An arginine on a helix of bacterial acylphosphatase marked the site bound by this antibody Fv, lying in the starting model between two glutamates, one from the heavy chain (HC) and one from the light chain (LC).

Target sequence: MSQDAEFRRYQVSGRVQGVFFRVSTAERASSLGLSGRVKNLANGRVEIVAFGDPDKLGLLEAWLHQGPPSARVDSVTAEEISAESAGDLVPGRFLAC

Starting Fv: VH: EVQLVQSGAEVKKPGASVKVSCKASGYTFTDYFIHWVRQAPGQGLEWIGGIYPDNGVAFYRRKFQGRVTMTADTSTSTVYMELSSLRSEDTAVYYCARTLDDYEVPAYWGQGTLVTVSS VL: DVQVTQSPSSLSASVGDRVTITCRSSESGINGFEYQFVSWYLHKPGKAPQLLIYEVSNRLSGVPDRFSGSGSGTDFTLTISSLQPEDFATYYCQQLLSRPYTFGQGTKVEIK

Predicted starting complex, target first:
Amino acid sequence: MSQDAEFRRYQVSGRVQGVFFRVSTAERASSLGLSGRVKNLANGRVEIVAFGDPDKLGLLEAWLHQGPPSARVDSVTAEEISAESAGDLVPGRFLAC
Amino acid sequence: EVQLVQSGAEVKKPGASVKVSCKASGYTFTDYFIHWVRQAPGQGLEWIGGIYPDNGVAFYRRKFQGRVTMTADTSTSTVYMELSSLRSEDTAVYYCARTLDDYEVPAYWGQGTLVTVSS
Amino acid sequence: DVQVTQSPSSLSASVGDRVTITCRSSESGINGFEYQFVSWYLHKPGKAPQLLIYEVSNRLSGVPDRFSGSGSGTDFTLTISSLQPEDFATYYCQQLLSRPYTFGQGTKVEIK
């Protein structure tokens, strides 16, 4: 059963920077067919903006609680956002920036 | 001040093993990934692998798989790289390098350890 | 494995010259994401490599502003706007997107 694609913003806290989190997220999200971007924030968190099938977004979210092997994920927050709030995303691409 | 101090030069025969140490200071040892990189004479830089000291998870370039072991000792803030079944082409300067703050790039380098493999 | 290839392999230049070194990745991205994890190093015999540029265009603190990085897709460039005597060295690019984190073969910058 198909659902409308949506935009979500995730923020991940913990020891999540400098542990290859951005690259691992981009690989995972791309394998799920999601578009979006991932970046480090100045406050030590990693931010993900993703677009695609809600079921695939849910799978990405579940993975974000785990992260790559050396990460220690303390929390993941998730919110649905508007296309305008998501900014420019390139369909079919997931950027690690 | 971030410092990585490596063990001294080694001379080995083919088929032996070498274990290079890299002692870290000036930062929280378990917070940062450590890369290992080598340079053979007249050659470019070659990534060997790396290790997360907090949980000991290591990654090795495929050509070294089965011959290399990386470990970390948090009580002494030291990482080790052991390379076995040495060949003459393993003659190189071996470097450890800590990542830049909040990034994965090797930024703080040890002084290098010359390993010479000769009969 | 992602391969990165530098051009040229060597060059001769004089103090004050503008020097451009390119790094080409064998892939533009992995599984639909873009290649933004390229770094540049300076390396002199007998010394450890020195990080200059990380993540394409970010200059490490303390690196002179004559060094700049740019690029996207498969093509990345290190530029030295006005070569200084201390800049004669071998330069390497590295990709950190996909393990193994490969280096280019190096570009030797020699005094003319």

All structures and binding changes came from a computational model's assessment of each variant's interface, and none was measured. Residues are numbered sequentially along each chain, not by an antibody scheme, and those without an HC or LC prefix belong to the target. Each design was built on and compared with the best one so far, called the template.

Design 1 combined HC Thr30 to Trp, LC Gly32 to Gln, LC Phe33 to Met and LC Gln36 to Leu. In the template, LC Gly32 shared a backbone hydrogen bond with Phe94 and LC Phe33 rested on Ala26 and Glu27, while HC Thr30 and LC Gln36 only grazed Arg15 and Ala96, respectively. The changes were predicted to make the Fv less sticky toward the target. No reliable complex emerged. Replacing a glycine where the two backbones met may have been costly, but that change was not isolated.

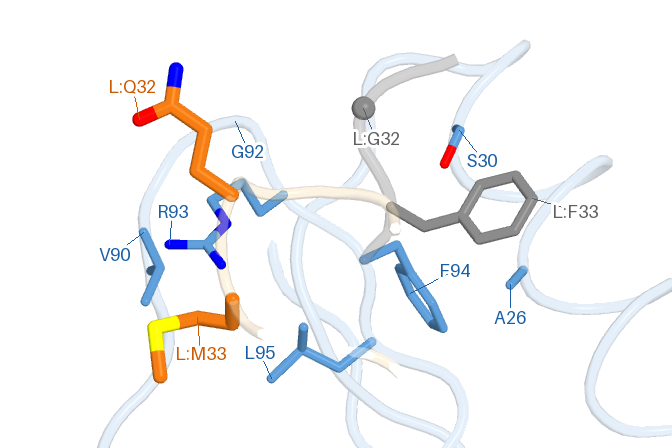
LC Phe33 to Met and LC Gly32 to Gln are overlaid on the template pose, with old side chains in gray, new ones in orange, and target residues including Ala26, Ser30 and Phe94 in blue. These views use one predicted model apiece and draw its polar contacts as dashes; a bond that most other predictions lack is treated as absent in the text.

Design 2 changed LC Phe37 to Ala, removing a ring that lay against Arg22, Val23 and Ala96. This was computed to be a strongly affinity-reducing change. The Fv could no longer be placed with confidence. The ring had spanned the target's helix and C-terminal strand, and a methyl group was probably too small to cover that surface.

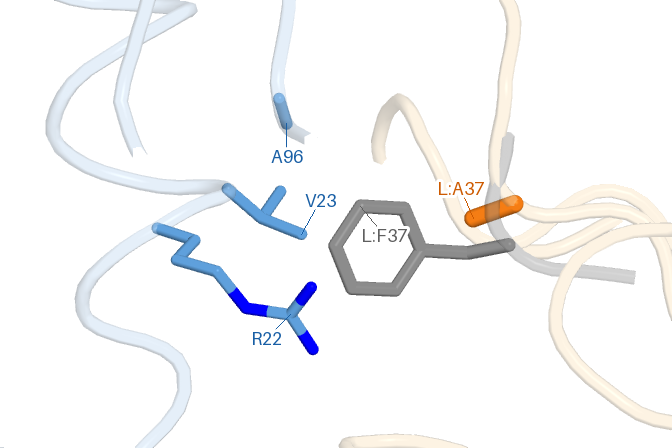
LC Phe37 to Ala is shown with Arg22, Val23 and Ala96.

Design 3 changed LC Leu96 to Tyr, at a CDR-L3 position in marginal contact with Val23. With the template as the baseline, the change lowered predicted affinity. The binding mode was uncertain, and so faint an original contact did not explain the loss.

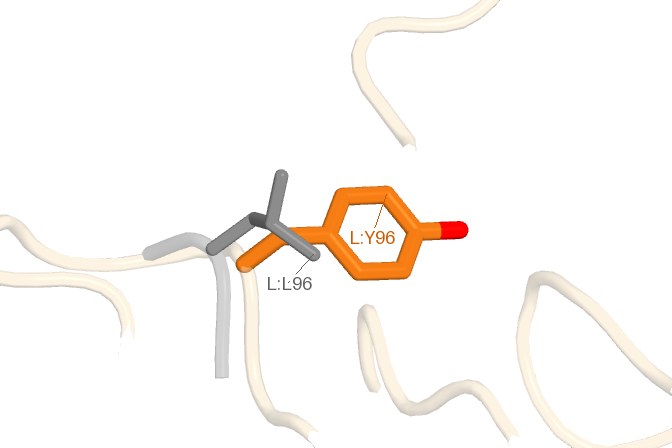
LC Leu96 to Tyr is shown with no target residue near enough to draw.

Design 4 changed HC Glu104 to Asp. This CDR-H3 glutamate lay against Gly18 and Phe20, hydrogen-bonded to the Phe20 backbone and formed a salt bridge with Arg22. Modelled binding dropped sharply, and no dependable pose was obtained. Aspartate keeps the charge but is one methylene shorter, which suggested that reaching both the loop backbone and the arginine required the longer side chain.

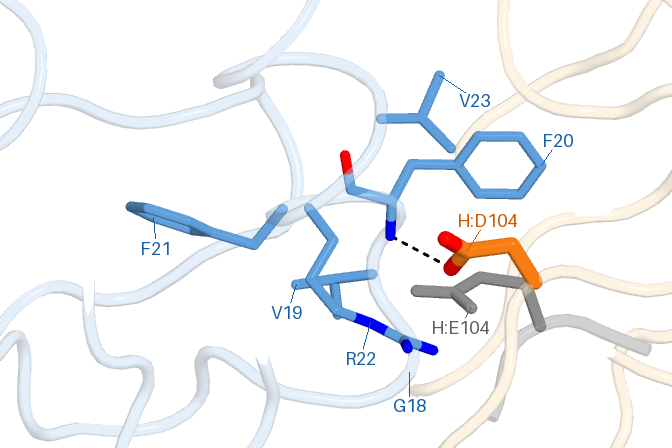
HC Glu104 to Asp is shown beside target residues Gly18 through Val23.

Design 5 combined HC Thr30 to Ile, HC Thr99 to Ser, LC Phe33 to Met and LC Glu55 to Gln. The threonines had brushed Arg15 and Gly18, respectively, LC Phe33 had covered Ala26 and Glu27, and LC Glu55 had formed a salt bridge with Arg22. Following these changes, predicted binding was greatly reduced. The new contacts could not be established. Neutralizing a partner of Arg22 was a plausible cause, although the other changes may have contributed.

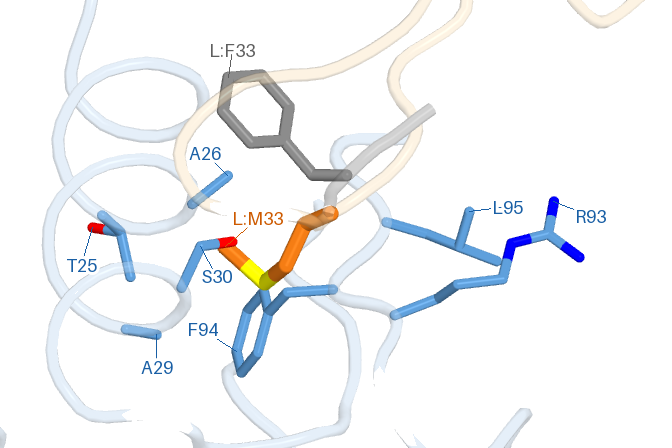
LC Phe33 to Met is overlaid on the template pose near Ala26, Ser30 and Phe94.

Design 6 changed HC Glu104 to Trp, replacing the carboxylate that linked the Phe20 backbone to Arg22. The change rendered the Fv far less potent at binding in the prediction. No trustworthy pose resulted. An indole cannot form the salt bridge, and its bulk probably fitted poorly against the loop.

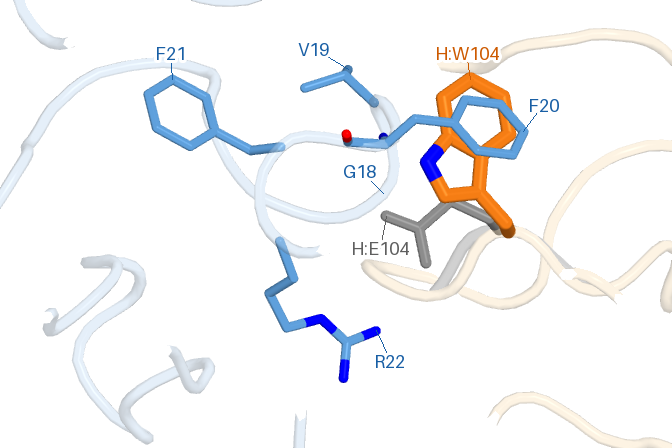
HC Glu104 to Trp is overlaid on the template pose beside Gly18 through Arg22.

Design 7 changed HC Asp102 to Gly in CDR-H3. The aspartate had leaned on Gln17, while its backbone hydrogen-bonded to the Gly18 backbone and to Asn40. The Fv was predicted to become stickier toward the target, and this design became the template. Glycine retained only the bond to Asn40 in this model, so added contacts did not explain the gain. Greater backbone freedom, or removal of a charge that had no salt-bridge partner on the target, may have helped the loop settle.

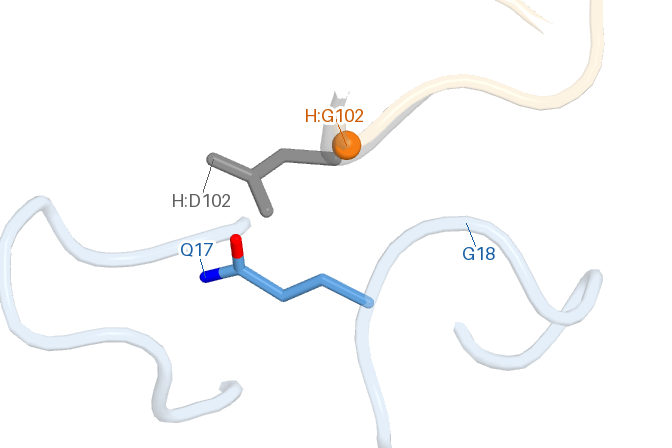
HC Asp102 to Gly is shown with Gln17 and Gly18.

Design 8 combined HC Phe33 to Tyr, HC Asn55 to Asp, LC Asn31 to Gly and LC Arg99 to Tyr. HC Phe33 had contacted Phe20, HC Asn55 had hydrogen-bonded to the Pro69 backbone, and the LC Asn31 backbone had bonded to Ser30. LC Arg99 had no persistent partner. Together the changes were computed to be strongly affinity-reducing, and the complex was poorly defined. Aspartate cannot ordinarily donate a hydrogen bond to a proline carbonyl as asparagine can, which offered one possible reason among several.

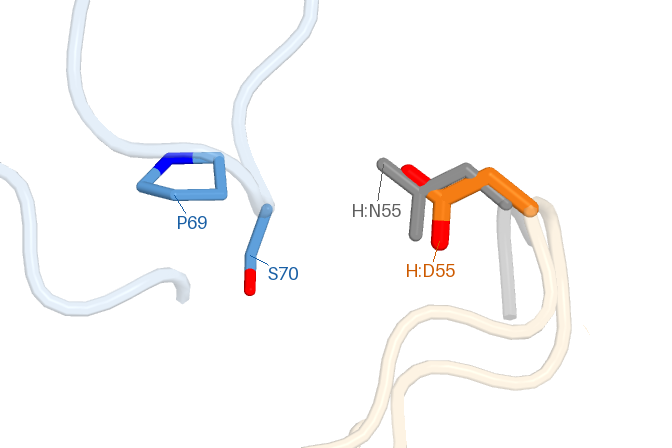
HC Asn55 to Asp is overlaid on the template pose near Pro69 and Ser70.

Design 9 combined HC Glu104 to Tyr, LC Ile30 to Glu, LC Glu34 to Gly and LC Phe37 to Asp. HC Glu104 and LC Phe37 had both engaged Arg22, and LC Ile30 had skimmed Ser30. LC Glu34 had paired with Arg93, touched Leu95 and shared a backbone hydrogen bond with Ala96. Relative to the template, the set lowered predicted affinity substantially. No credible pose remained, probably because salt bridges in two regions and an aromatic contact were removed at once.

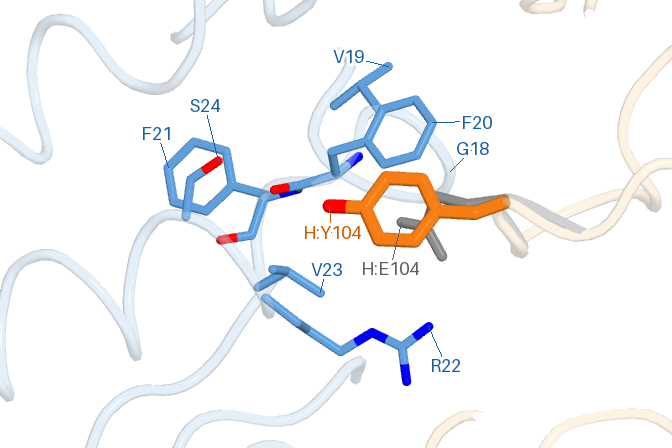
HC Glu104 to Tyr is overlaid on the template pose beside Gly18 through Ser24.

Design 10 changed LC Leu96 to Tyr again, now on the template carrying HC Gly102, where the leucine still only grazed Val23. Computed binding dropped. This time the complex could be modelled, and the tyrosine made no lasting contact with the target. The loss on both templates suggested that the larger ring disturbed nearby Fv packing while adding nothing to the interface.

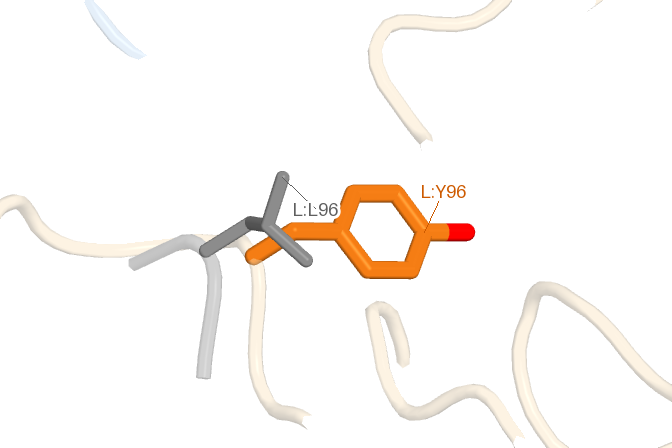
LC Leu96 to Tyr is shown without target residues, none being within drawing range.

Design 11 combined HC Tyr52 to Gln, HC Glu104 to Arg, LC Glu34 to Met and LC Glu55 to Trp. HC Tyr52 had hydrogen-bonded to Arg15 and lain against it, Val19 and Ser70. HC Glu104 and LC Glu55 had paired with Arg22, and LC Glu34 with Arg93. Following these changes, predicted binding was severely reduced, and the Fv had no well-defined position. Removing both acidic partners of Arg22 and putting a positive charge beside it was a likely cause, though individual effects could not be separated.

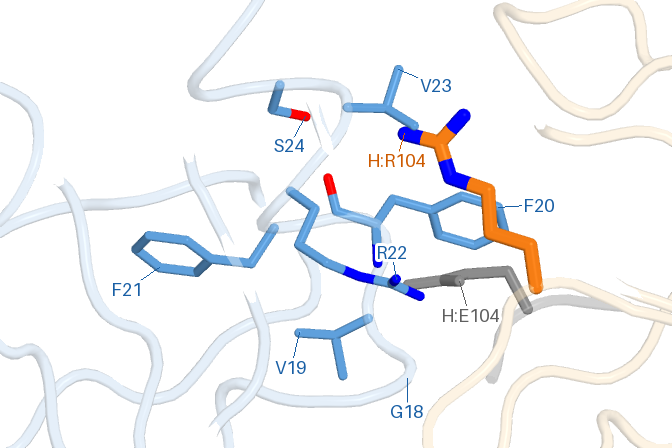
HC Glu104 to Arg is overlaid on the template pose beside Gly18 through Ser24.

Design 12 changed HC Tyr52 to Phe, removing the hydroxyl from the CDR-H2 residue that hydrogen-bonded to Arg15 and contacted Arg15, Val19 and Ser70. This rendered the Fv more potent at binding in the model, and the change was carried forward. Phenylalanine kept the same packing without the hydrogen bond. The ring therefore appeared to be the useful part, and the hydroxyl may have cost more to strip of water than its bond returned.

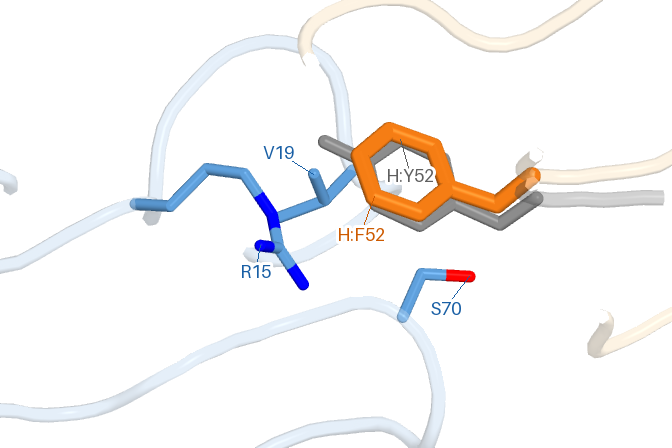
HC Tyr52 to Phe is shown with Arg15, Val19 and Ser70.

Design 13 combined HC Glu104 to Asp, LC Asn31 to Arg, LC Tyr35 to Phe and LC Tyr101 to Gly. HC Glu104 had bridged Arg22 and the backbone of Val19 and Phe20. LC Asn31 had contacted Ser30, LC Tyr101 had rested on Phe20, and LC Tyr35 had no stable contact. The resulting Fv was predicted to be less sticky toward the target.

HC Asp104 held the loop backbone but lost the Arg22 salt bridge, consistent with insufficient reach. LC Gly101 gave up Phe20, and HC Gly102 lost a backbone bond to Gly18 present in this template. Meanwhile, LC Arg31 kept the backbone bond to Ser30, LC Phe35 met Val23 and Ala96, and LC Glu34 gained backbone bonds to Phe94 and Ala96. These contacts, or the different template, may have made the loss milder than in design 4.

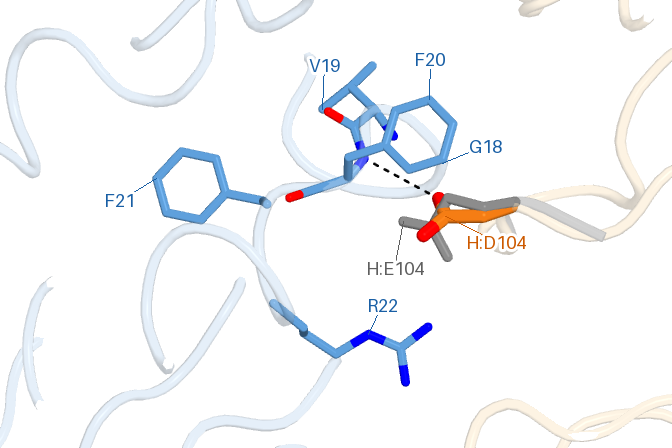
HC Glu104 to Asp is shown beside Gly18 through Arg22.

Design 14 changed LC Phe37 to Val, where the ring had covered Arg22, Val23 and Ala96. This was an affinity-reducing change in the prediction. Valine made no consistent contact with the target. Together with the alanine result, this implied that hydrophobicity was insufficient here without the size of the ring.

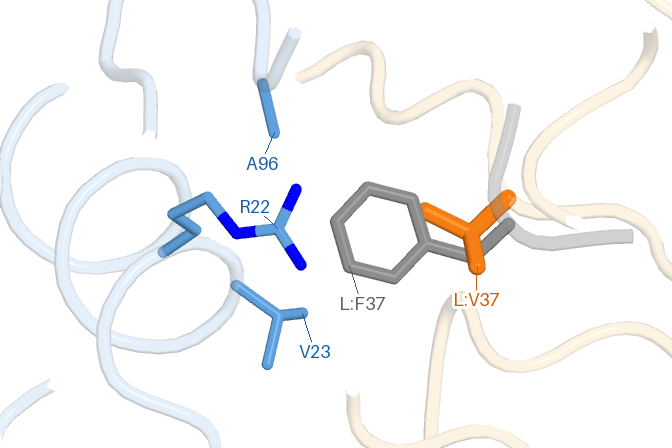
LC Phe37 to Val is shown with Arg22, Val23 and Ala96.

Design 15 combined HC Val57 to Phe, LC Phe33 to Val, LC Gln36 to Arg and LC Pro100 to Thr. HC Val57 had rested on Pro69, and LC Phe33 on Val23, Ala26 and Glu27. LC Gln36 had scarcely reached Ala96, and LC Pro100 had no regular target partner. Against the template, the set raised predicted affinity by a large margin, and all four changes were kept.

LC Arg36 lay against Leu95 and formed a backbone hydrogen bond with Ala96, while LC Val33 still covered Ala26 and Glu27. Neither HC Phe57 nor LC Thr100 held a steady contact. Elsewhere, HC Asp31 gained a salt bridge with Arg15, HC Phe33 gained contacts with Val19 and Ser70, and HC Asp54 lost its packing against Arg15. A closer fit of CDR-L1 along the terminal strand and a small adjustment of the heavy chain may both have contributed, but no single change could be credited.

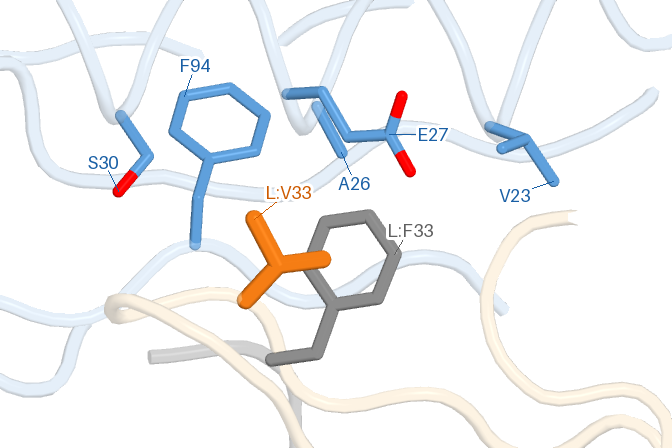
LC Phe33 to Val is shown with Val23, Ala26, Glu27, Ser30 and Phe94.

Design 15 ranked highest overall, with a confidently modelled interface and predicted binding far above that of the starting Fv. It carried HC Tyr52 to Phe, HC Val57 to Phe, HC Asp102 to Gly, LC Phe33 to Val, LC Gln36 to Arg and LC Pro100 to Thr.

Final Fv: VH: EVQLVQSGAEVKKPGASVKVSCKASGYTFTDYFIHWVRQAPGQGLEWIGGIFPDNGFAFYRRKFQGRVTMTADTSTSTVYMELSSLRSEDTAVYYCARTLDGYEVPAYWGQGTLVTVSS VL: DVQVTQSPSSLSASVGDRVTITCRSSESGINGVEYRFVSWYLHKPGKAPQLLIYEVSNRLSGVPDRFSGSGSGTDFTLTISSLQPEDFATYYCQQLLSRTYTFGQGTKVEIK

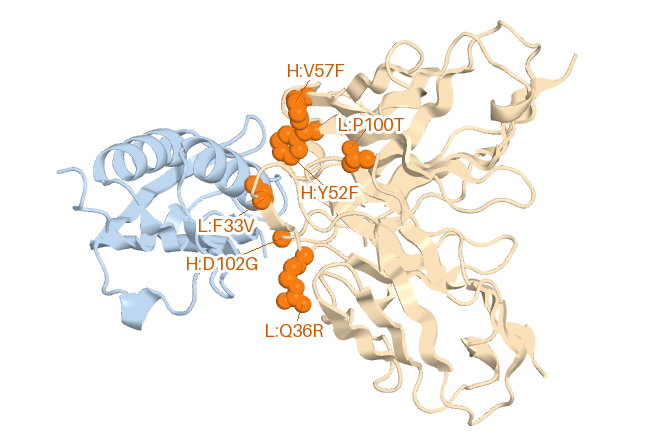
The whole final complex is shown with the target in pale blue, the Fv in pale orange, and side chains that differ from the start as orange spheres.

The predictions favored a binder that surrounded Arg22 with a full-length glutamate at HC position 104, an aromatic ring at LC position 37 and, on less direct evidence, an acid at LC position 55. Along the loop from Arg15 to Phe20, they preferred phenylalanine to tyrosine at HC position 52 and glycine to aspartate at HC position 102. In the best model, HC Phe33, HC Phe59, LC Leu96 and LC Tyr101 gave Phe20 hydrophobic surroundings, HC Asp31 and HC Asp54 paired with Arg15, LC Glu34 with Arg93, and LC Arg99 with Glu27. CDR-L1 also bonded backbone to backbone with Phe94 and Ala96, although its LC Val33 and LC Arg36 were supported only as part of a group. The predictions disfavored shortening or replacing HC Glu104, shrinking LC Phe37, placing tyrosine at LC position 96, and combinations that stripped acidic partners from the target's arginines.